# Reading a Minibinder Interface on the Toxin VapC

Three arginines on the starting binder reach for the same aspartate on the target. That aspartate is the most distinctive feature of this site, and it belongs to ribonuclease VapC from Streptosporangiaceae, the toxin half of a toxin-antitoxin pair. The binder is a minibinder of 93 residues. All structures and outcomes below were computed, not measured, so every effect on binding is a prediction.

Target sequence: MNSRTPRTPYLFDVSVLTEIARGDADLIRLVQRWDADHQPMVLPALAMTGASLDARTAEADDLLGGLDLFDRVEIAPLAGADQALALATIMARTGLEAPDAHVAAIADAAVLPILTLDRAKWEEASRAVEEPFHIREIDDSPGE

Starting binder sequence: PIRRDGNRVEFVRRSAAGNRIDVKAKWRGDDRAVGIVQFPDLDEPAGPMVLFELNEARNTLRVTRKVPELPDDDEIRRAADRVIAELVDALLR

Computed backbone of the complex, before any changes:
Amino acid sequence: MNSRTPRTPYLFDVSVLTEIARGDADLIRLVQRWDADHQPMVLPALAMTGASLDARTAEADDLLGGLDLFDRVEIAPLAGADQALALATIMARTGLEAPDAHVAAIADAAVLPILTLDRAKWEEASRAVEEPFHIREIDDSPGE
Amino acid sequence: PIRRDGNRVEFVRRSAAGNRIDVKAKWRGDDRAVGIVQFPDLDEPAGPMVLFELNEARNTLRVTRKVPELPDDDEIRRAADRVIAELVDALLR
């Protein structure tokens, strides 16, 4: 067990969760590798909703619904009035739909880079906000 | 020992050859469970894993993914079968 300072979480966006929901073995293996390496991962609840709606199969829902069996995966809820209103603010500013906007709201509130397969989406969204989103695009050739 | 925490069940077992087997599952609603069986000693960093779903209402157990395939090894296969059966029993009580 690593008792050192916690690493900055990876914040998953809809694009990553959708490919996991579709059963992408490389991405599922990457989550497993990050979990074994004690890398924290944050999955926004509405991004899970977006991924489920994109994939639309019972298997996808089973894969998504089981992700928090990994010890380092946390599902970030949309909870309380302050989070609801922050979400609305992001949606109004950026034009993002609620699943992507939940990712953005968490990234903004917790100062987290967004883990994505769709850099262009976040570059475009960044033009609508004062402080651009920090983007971490998934490397198709991970270091093992 | 089997650890229960709300809708979650987890435990660790070892195969006859001493390979560690990590088992985790949870209920999703009233009649579905999802689970993971991992073999961390067989590959780095966490070994192969089997993801599965139990649907109590339909009385089915379905493997949803193998990431990657388990080795063609009777000792590993027997251990996987045993721990999945034990897990199903633990989930159903």
């Amino acid at each position: 067990m690593n008792s050192r300072t916690p690493r900055t979480p990876y914040l998953f966006d809809v694009s990553v969760l959708t490919e996991i929901a579709r059963g992408d073995a490389d991405l599922i293996r990457l989550v497993q590798r990050w979990d074994a390496d004690h890398q924290p991962m944050v999955l926004p609840a509405l991004a899970m909703t977006g991924a489920s709606l994109d994939a639309r199969t019972a298997e996808a829902d089973d894969l998504l619904g089981g992700l928090d069996l990994f010890d380092r995966v946390e599902i970030a809820p949309l909870a309380g009035a302050d989070q609801a209103l922050a979400l609305a603010t992001i949606m109004a500013r950026t034009g993002l739909e609620a699943p992507d906007a939940h990712v953005a709201a968490i990234a903004d509130a917790a100062v987290l880079p967004i883990l994505t397969l769709d850099r262009a989406k976040w570059e475009e969204a960044s033009r609508a906000v004062e402080e651009p989103f920090h983007i971490r695009e998934i490397d198709d050739s991970p270091g093992e | 020992p089997i650890r229960r925490d709300g809708n979650r069940v987890e435990f660790v077992r070892r195969s006859a050859a001493g390979n560690r087997i990590d088992v985790k599952a949870k209920w999703r609603g009233d009649d579905r469970a999802v689970g993971i069986v991992q073999f961390p000693d067989l590959d780095e960093p966490a070994g192969p894993m089997v993801l599965f779903e139990l649907n109590e209402a339909r009385n089915t157990l379905r493997v949803t993914r193998k990431v990657p395939e388990l080795p063609d090894d009777d000792e590993i296969r027997r251990a996987a079968d045993r721990v999945i059966a034990e897990l199903v029993d633990a989930l159903l009580r």

The shared aspartate is target Asp62, and binder Arg28, Arg32 and Arg62 all form salt bridges with it. More acid lies nearby: target Asp68 pairs with binder Arg8 and Lys26, and target Asp71 with binder Lys24. Between these charges is a greasy patch, where binder Ile36 rests against target Leu69 and Phe70. At the other end of the site, binder Pro45, Ala46 and Gly47 meet a target helix that includes Arg29, Gln32 and Arg33.

Each design below is compared with the baseline, meaning the best design so far. A design replaces the baseline only if its predicted binding is better; otherwise its substitutions are dropped.

## 1. K24Y + T64F

Binder Lys24, on strand 3, lay along target Leu69 and formed a salt bridge with target Asp71. Binder Thr64, on strand 6, made only slight contact with target Glu59, Asp62 and Leu63. This design replaced both with aromatic residues.

Predicted binding was strongly reduced, and the starting design remained the baseline. The model found no reliable placement for the complex, so no new contacts can be read. A likely factor is that tyrosine carries no positive charge to pair with Asp71, but the effect of T64F cannot be separated out.

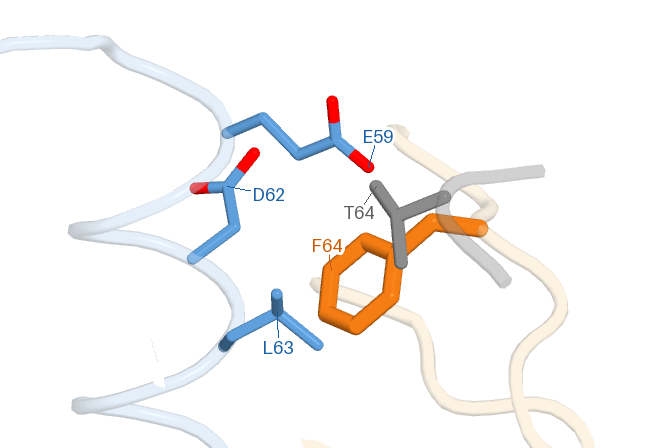
Binder substitution T64F near target Glu59, Asp62 and Leu63, with the old side chain in gray, the new one in orange and the target's residues in blue. Here and below, any dashes link polar atoms that lie close in one sampled model; the text goes by what most predictions agree on, which may be fewer bonds.

## 2. K24E + V34Q + A46S

Lys24 was changed again, this time to an acid. Binder Val34, on strand 4, lay against target Asp62, and binder Ala46, in a loop, touched target Gln32.

The modelled interaction became much weaker, so the baseline stood. Glu24 sat close to target Asp71 with the same negative charge. Gln34 formed a hydrogen bond to the backbone of Asp62 and touched Gly65, while Ser46 kept its contact with Gln32. Binder Arg8 also shifted its salt bridge from Asp68 to Asp71. Repulsion between Glu24 and Asp71 probably contributed, though three substitutions changed together.

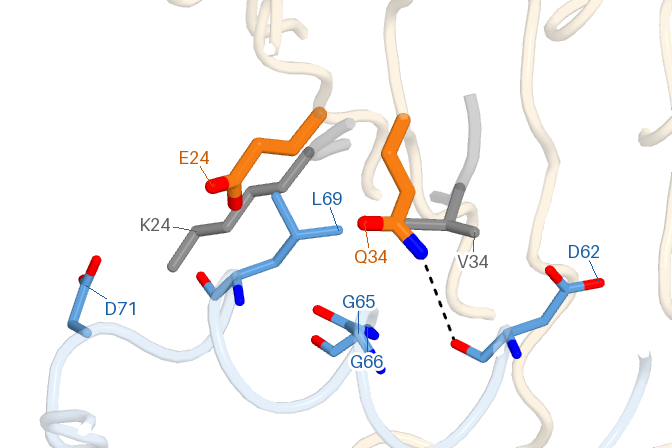
Binder substitutions V34Q and K24E beside target Asp62, Gly65, Gly66, Leu69 and Asp71.

## 3. A25L + V34I + I36S

Binder Ala25, on strand 3, grazed target Leu69. Val34 lay against Asp62, and Ile36, also on strand 4, covered Leu69 and Phe70. Two of these side chains were enlarged, and the third was made small and polar.

This design was predicted to destabilize the complex severely, and it was dropped. Leu25 still only grazed Leu69, and Ile34 gained contact with Gly65. Ser36 kept just a trace of contact with Leu69, and Arg8 lost its contacts with Asp68. The likeliest weak point is Ser36, since a small polar side chain covers a greasy patch poorly, but the design does not isolate it.

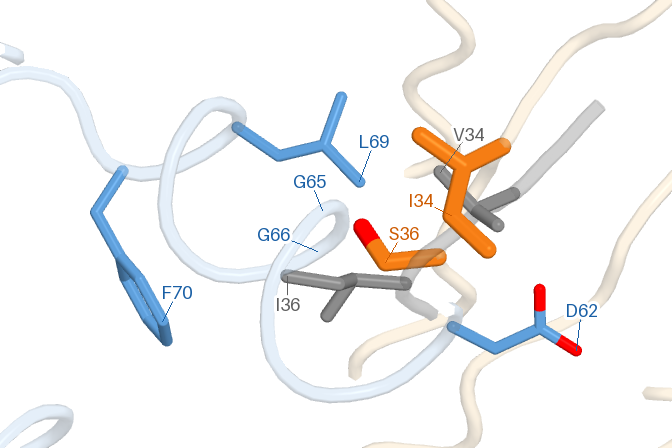
Binder substitutions V34I and I36S near target Asp62, Gly65, Gly66, Leu69 and Phe70.

## 4. K26I + R28A + R62H

Here three basic residues changed at once. Binder Lys26, on strand 3, formed a salt bridge with target Asp68, a hydrogen bond to the backbone of Gly65 and a contact with Leu69. Its neighbor Arg28 paired with Asp62, bonded to the backbone of Asp61 and lay against Gly65. Arg62, on strand 6, paired with Asp62.

A large predicted loss followed, leaving the baseline as it was. Ile26 kept only the contact with Leu69, Ala28 had no steady contact, and His62 just brushed Asp62. Isoleucine cannot pair with Asp68, which probably accounts for part of the loss.

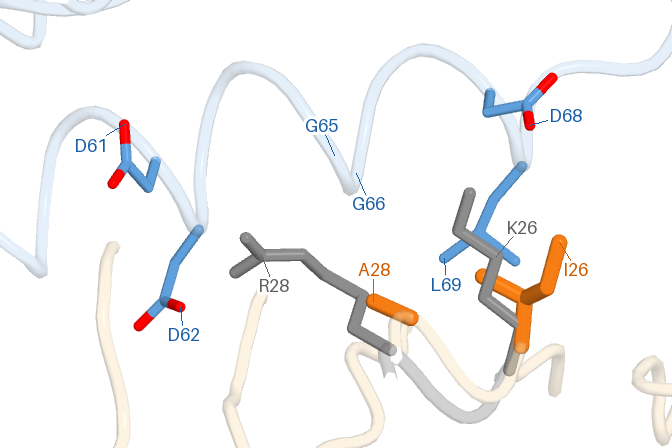
Binder substitutions K26I and R28A facing target Asp61, Asp62, Gly65, Gly66, Asp68 and Leu69.

## 5. R28S + A46Q

Arg28, with its contacts to Asp61, Asp62 and Gly65, became serine. In the loop at the other end of the site, Ala46, which touched Gln32, became glutamine.

Predicted binding was reduced, plainly but less drastically than in the designs above, and the baseline did not change. Gln46 did well by contacts alone: it formed hydrogen bonds to target Asp35 and to the backbone of Gln32, and it lay against Gln32 and Ala36. Ser28, however, had no steady contact. Serine is probably too short to replace what the long arginine reached, and the new bonds at position 46 did not make up the difference.

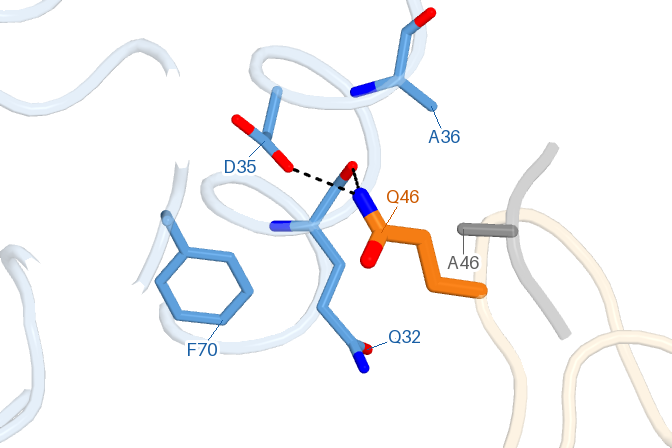
Binder substitution A46Q among target Gln32, Asp35, Ala36 and Phe70.

## 6. V34H + I36T + P45W

This design revisited Val34, beside Asp62, and Ile36, against Leu69 and Phe70. It also replaced binder Pro45, a loop residue resting on target Arg33 and Ala36, with bulky tryptophan.

The modelled interaction was far weaker, and all three substitutions were discarded. With no dependable placement of the complex, their new contacts are unknown. Two greasy strand residues had become more polar, which may suit the patch around Leu69 and Phe70 badly, but tryptophan could equally have played a part.

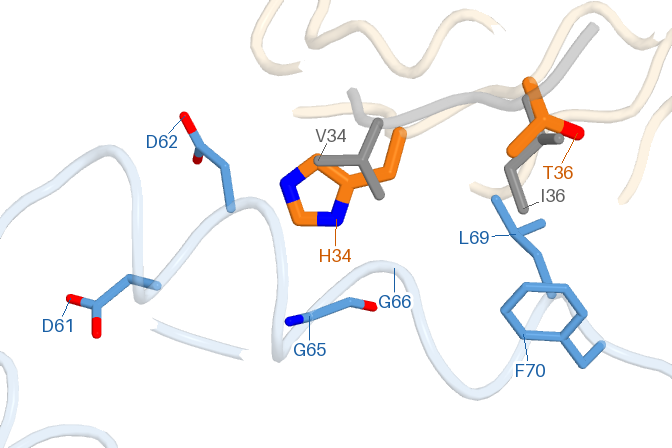
Binder substitutions V34H and I36T near target Asp61, Asp62, Gly65, Gly66, Leu69 and Phe70.

## 7. R8N + R62K

Binder Arg8, on strand 2, held target Asp68 through a salt bridge, a hydrogen bond to its backbone and direct packing. Arg62 paired with Asp62. The first became an uncharged residue, while the second kept its positive charge.

The result was a plain predicted loss, so the starting design was still the baseline. Asn8 made only faint contact with Leu69, while Lys62 switched its salt bridge to target Glu59. Because position 62 still had an acidic partner, the lost charge pairing at position 8 is the more likely cause, though this remains an inference.

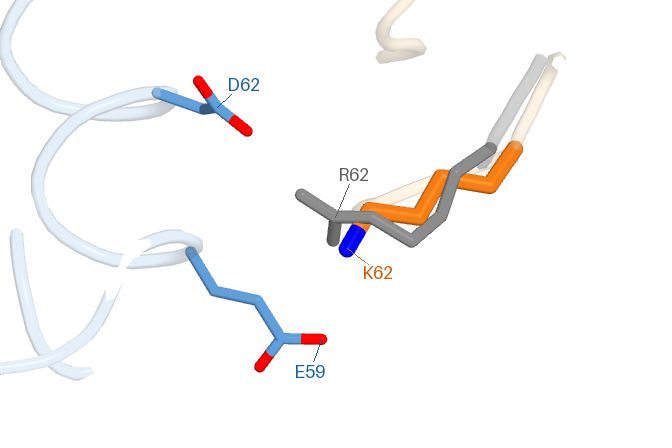
Binder substitution R62K between target Glu59 and Asp62.

## 8. N19D + E56P

Neither residue touched the target. Binder Asn19 is on strand 3, away from the interface, and Glu56 is in a loop.

Predicted binding improved, and both substitutions were carried forward into a new baseline. Asp19 and Pro56 made no steady contacts either. Elsewhere, binder Gln38, on strand 4, gained a hydrogen bond to target Gln32, while Pro45 lost its contact with Ala36. These small shifts do not clearly explain the gain, and the two substitutions cannot be credited separately.

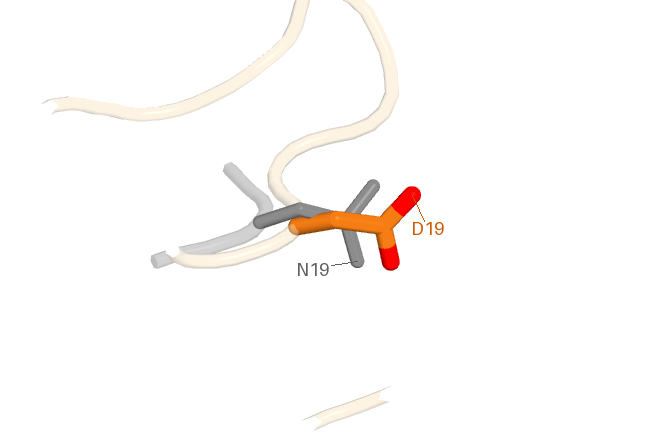
Binder substitution N19D, with no target residue close enough to be drawn.

## 9. R28L + V34N + R62N

Three binder residues around target Asp62 were replaced in the new baseline. Arg28 and Arg62 both formed salt bridges with it, and Val34 lay against it.

This was predicted to destabilize the complex strongly, and the baseline was kept. Leu28 and Asn62 had no steady contacts, and Asn34 moved over to Gly66. Polar asparagine may suit the packed position 34 less well than valine does, but the design cannot show how much each substitution cost.

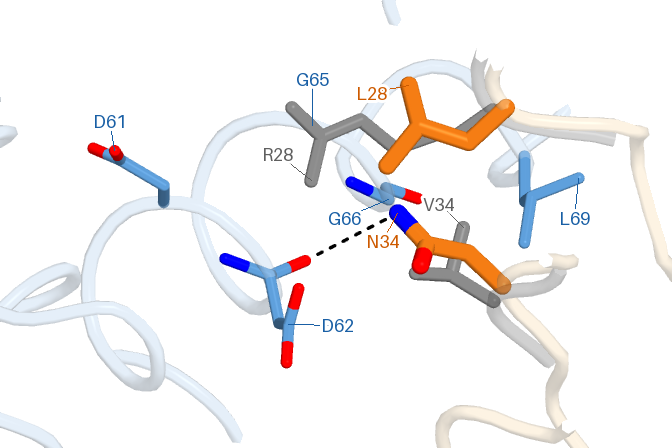
Binder substitutions V34N and R28L near target Asp61, Asp62, Gly65, Gly66 and Leu69.

## 10. V34F + D43E + P45K

Val34 was exchanged for a much larger aromatic residue. Binder Asp43, a loop residue in a salt bridge with target Arg29, became the slightly longer acid glutamate, and Pro45, resting on Arg33, became lysine.

Predicted binding fell sharply, and nothing was carried forward. Glu43 kept the salt bridge with Arg29, and Lys45 formed a new one with target Asp37. Phe34, though, made only marginal contact with Asp62 and Leu69, and Arg28 lost its salt bridge with Asp62. Phenylalanine may simply be too large for this position, disturbing the arginine nearby.

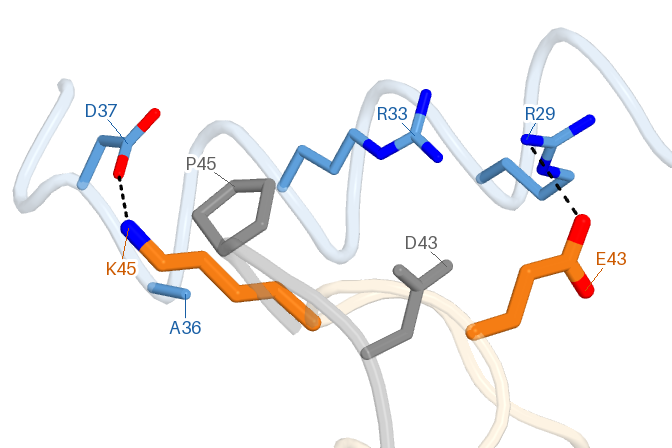
Binder substitutions P45K and D43E near target Arg29, Arg33, Ala36 and Asp37.

## 11. Q38L + R65Q

Gln38 had its hydrogen bond to target Gln32. Binder Arg65, on strand 6, bonded to the backbone of target Arg22 and Gly23 and lay against Gly23 and Leu63.

The modelled interaction became weaker, a plain loss, and the baseline held. Leu38 still touched Gln32 but without the hydrogen bond. Gln65 kept its bond to the backbone of Gly23, lost the one to Arg22, and rested on Ile28 instead. Both positions gave up polar contacts, which probably mattered, but their shares cannot be told apart.

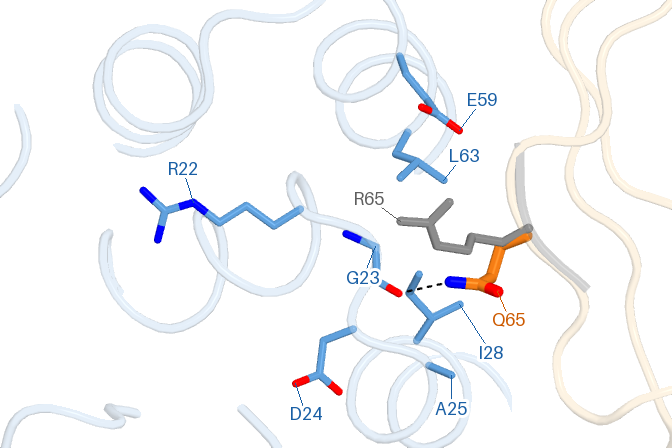
Binder substitution R65Q near target Arg22, Gly23, Asp24, Ala25, Ile28, Glu59 and Leu63.

## 12. R28M + E44D + R62M

Arg28 and Arg62 each gave up a salt bridge with Asp62, this time for methionine. Binder Glu44, a loop residue without steady contact, became aspartate.

Predicted binding was essentially unchanged, and without a gain the baseline stayed. Met28 still lay against Gly65, Met62 only skimmed Asp62, and Asp44 came near Arg29 and Arg33. Methionine is long and nonpolar, which may let it keep useful packing at position 28 where shorter serine and alanine had none. Arg32 was still available to pair with Asp62.

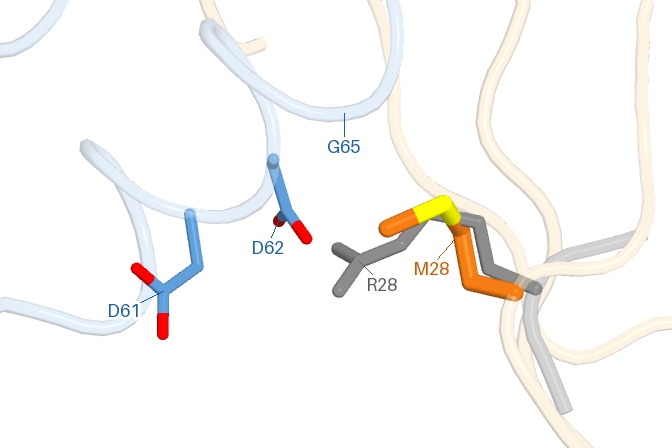
Binder substitution R28M beside target Asp61, Asp62 and Gly65.

## 13. D19V + V83A

Asp19, carried in the baseline since design 8, became valine. Binder Val83, on a helix, became alanine. Neither residue touched the target.

The prediction hardly moved, so the baseline kept Asp19 and Val83. The new residues made no contact either, which fits the flat result. It also suggests that an acid at position 19 is not essential, unless V83A masked a cost.

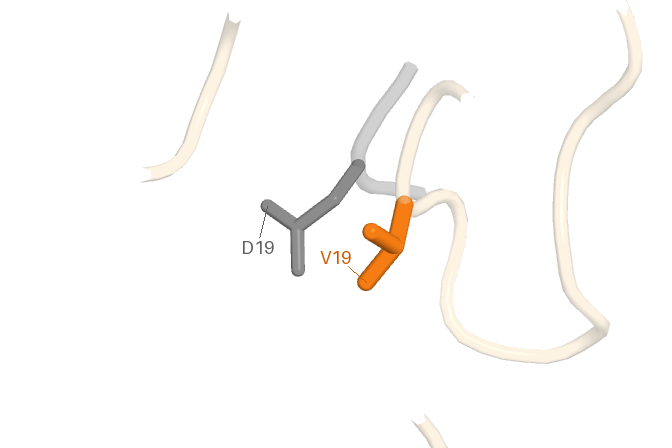
Binder substitution D19V, with no target residue near enough to be drawn.

## 14. A25V + E44Q + R62M

Ala25 grazed Leu69, Glu44 had no steady contact, and Arg62 paired with Asp62. The first gained bulk, and the other two lost their charge.

A large predicted loss resulted, and the design was set aside. Val25 still grazed Leu69, while Gln44 and Met62 had no steady contact. Since R62M was also part of design 12, where binding held level, it does not readily explain the drop alone. The contacts do not show whether A25V, E44Q or the combination was responsible.

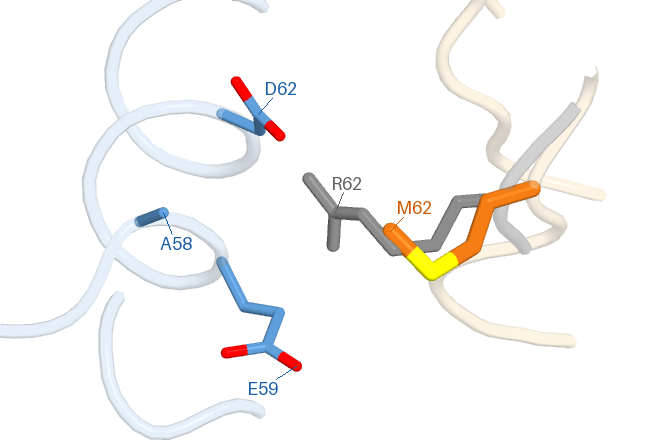
Binder substitution R62M near target Ala58, Glu59 and Asp62.

## 15. A25I + G47P + R62A

Position 25 received another larger side chain, and Arg62 was cut back to alanine. Binder Gly47, on strand 5, had backbone hydrogen bonds to target Arg29 and Gln32, and it became proline.

The complex was predicted to be strongly destabilized, and the baseline was retained. Pro47 kept the bond to Gln32 and lay against it, but lost the one to Arg29. Asp43 lost its salt bridge with Arg29 as well, and Ile25 and Ala62 had no steady contact. Rigid proline may fit poorly where flexible glycine had used its backbone, although the other two substitutions may also have contributed.

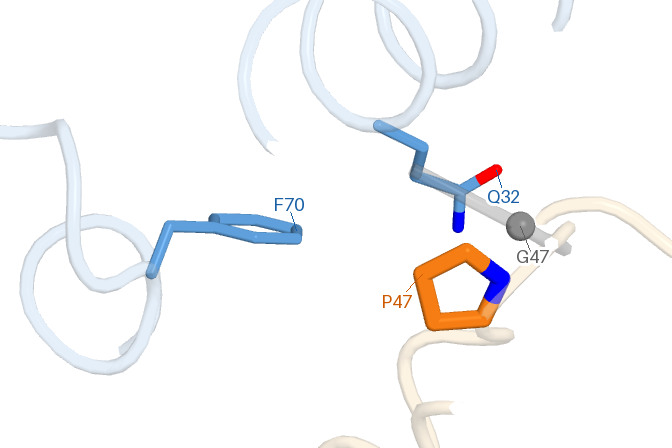
Binder substitution G47P near target Gln32 and Phe70, with the old binder laid onto the new pose.

## 16. K26Y + P45Y + V67T

Lys26 held Asp68, the backbone of Gly65, and Leu69. Pro45 rested on Arg33, and binder Val67, on strand 6, rested on Arg29. Two became tyrosine and the third threonine.

Predicted binding was strongly reduced despite a busy set of new contacts, and none of the three was kept. Tyr26 still bonded to the backbone of Gly65 and lay against Gly65 and Leu69. Tyr45 touched Arg29 and Arg33, and Thr67 reached Ile28, Arg29 and Gln32. What Tyr26 could not restore was the salt bridge with Asp68, a plausible reason for the loss, as with isoleucine earlier.

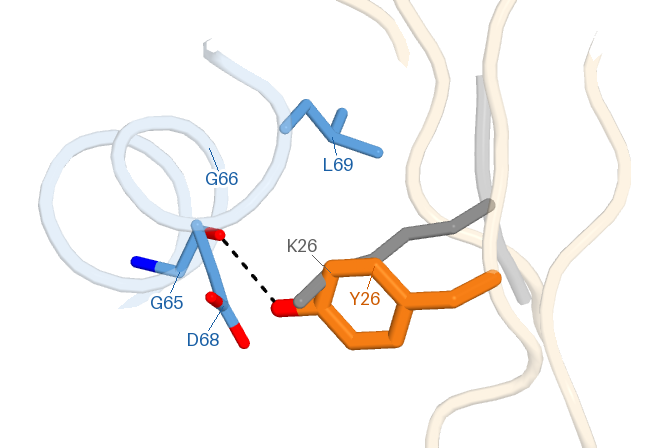
Binder substitution K26Y near target Gly65, Gly66, Asp68 and Leu69.

## 17. I21V + D31L + L54R

None of these binder residues touched the target: Ile21 is on strand 3, Asp31 in a loop and Leu54 on strand 5.

The design was predicted to stabilize the complex, and all three substitutions joined N19D and E56P in the baseline. The new residues made no steady contact themselves. Nearby, Arg28 and Arg32 settled more closely against Asp62, and Arg32 also reached Ala58, while Arg8 and Arg28 each lost a hydrogen bond to the target's backbone. Losing an acid and gaining a base makes the binder more positive, which may suit this acidic site, but no single substitution can take the credit.

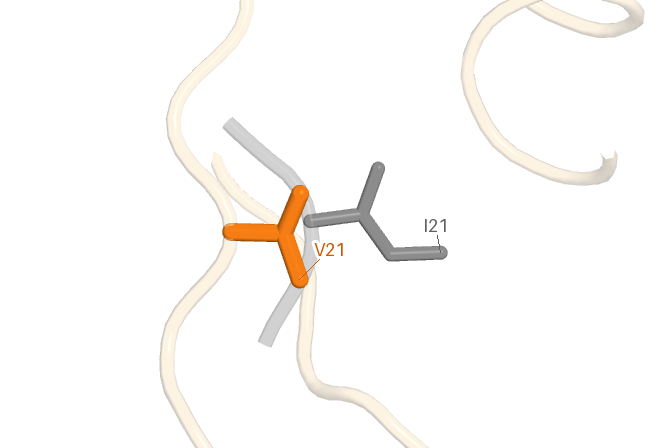
Binder substitution I21V, with no target residue close enough to be drawn.

## 18. E44D + R65L

In this newer baseline, Glu44 formed a salt bridge with target Arg33, and Arg65 formed one with target Glu59. Aspartate kept the charge at position 44, while leucine removed it at position 65.

The modelled interaction was much weaker, and the baseline was left intact. No trustworthy placement emerged, so the new contacts are unknown. Leucine cannot pair with Glu59, which is a reasonable suspect, though E44D changed at the same time.

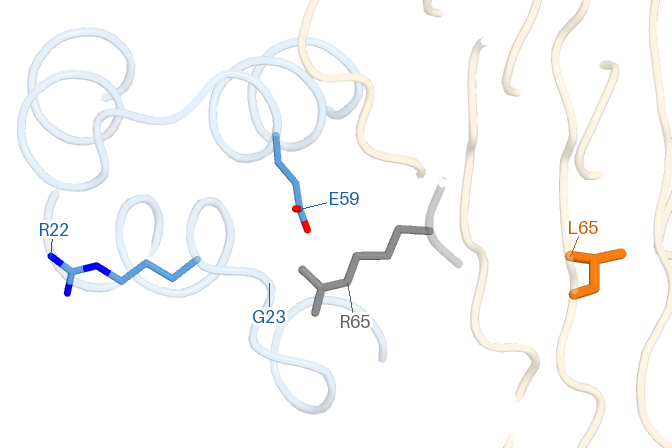
Binder substitution R65L near target Arg22, Gly23 and Glu59, with the variant laid onto the earlier design's pose.

## The best design

The best design overall is the one from section 17: the starting binder plus N19D, E56P, I21V, D31L and L54R. Its predicted binding is far better than the starting design's, although none of the five substituted residues touched the target when introduced.

Final binder sequence: PIRRDGNRVEFVRRSAAGDRVDVKAKWRGDLRAVGIVQFPDLDEPAGPMVLFERNPARNTLRVTRKVPELPDDDEIRRAADRVIAELVDALLR

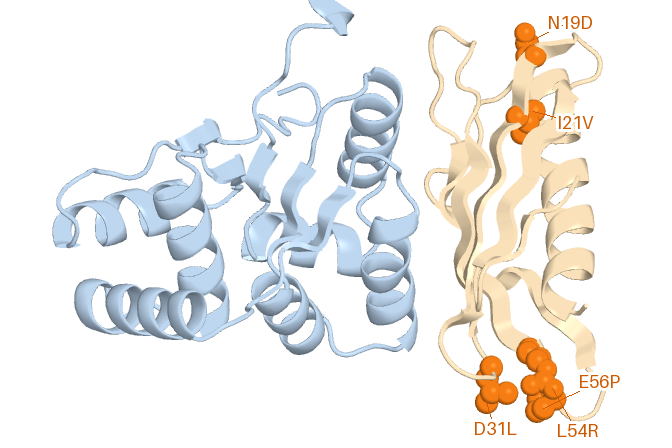
The whole final complex, with the target in pale blue, the binder in pale orange and the side chains that differ from the start as orange spheres.

## What this target wants from a binder

The predictions favor positive charge opposite the target's acids. Binder Arg8 and Lys26 face Asp68, and Lys24 faces Asp71; every design that removed one of these charges lost predicted binding, always with other substitutions present. Around Asp62 there is more latitude. Arg28 and Arg32 both pair with it in the final model, yet methionine at positions 28 and 62 together cost nothing noticeable. Short residues at 28 fared worse, and Arg32 was never varied.

Between the charges, the predictions favor compact, nonpolar side chains. Ile36 covers Leu69 and Phe70, and both polar replacements came with large losses. Val34 looks finely fitted, since larger and more polar residues alike appeared only in weaker designs. Met49 and Leu51 add further greasy contact in the final model but were not tested.

At the far end, Gly47 uses its backbone to hold Gln32, Gln38 bonds to Gln32 and Asp35, and Arg65 pairs with Glu59. Keeping all three is the safer choice, though none was tested alone. Pro45 also looks best left in place, as no bulkier or charged replacement helped.

What to avoid, then, is an acid facing Asp71, a polar residue over Leu69 and Phe70, a bulky one at position 34, and proline at position 47. New contacts alone are a poor guide, because several designs gained them and still weakened. Residues away from the interface deserve attention too: both predicted gains came from there, for reasons the contacts only partly reveal.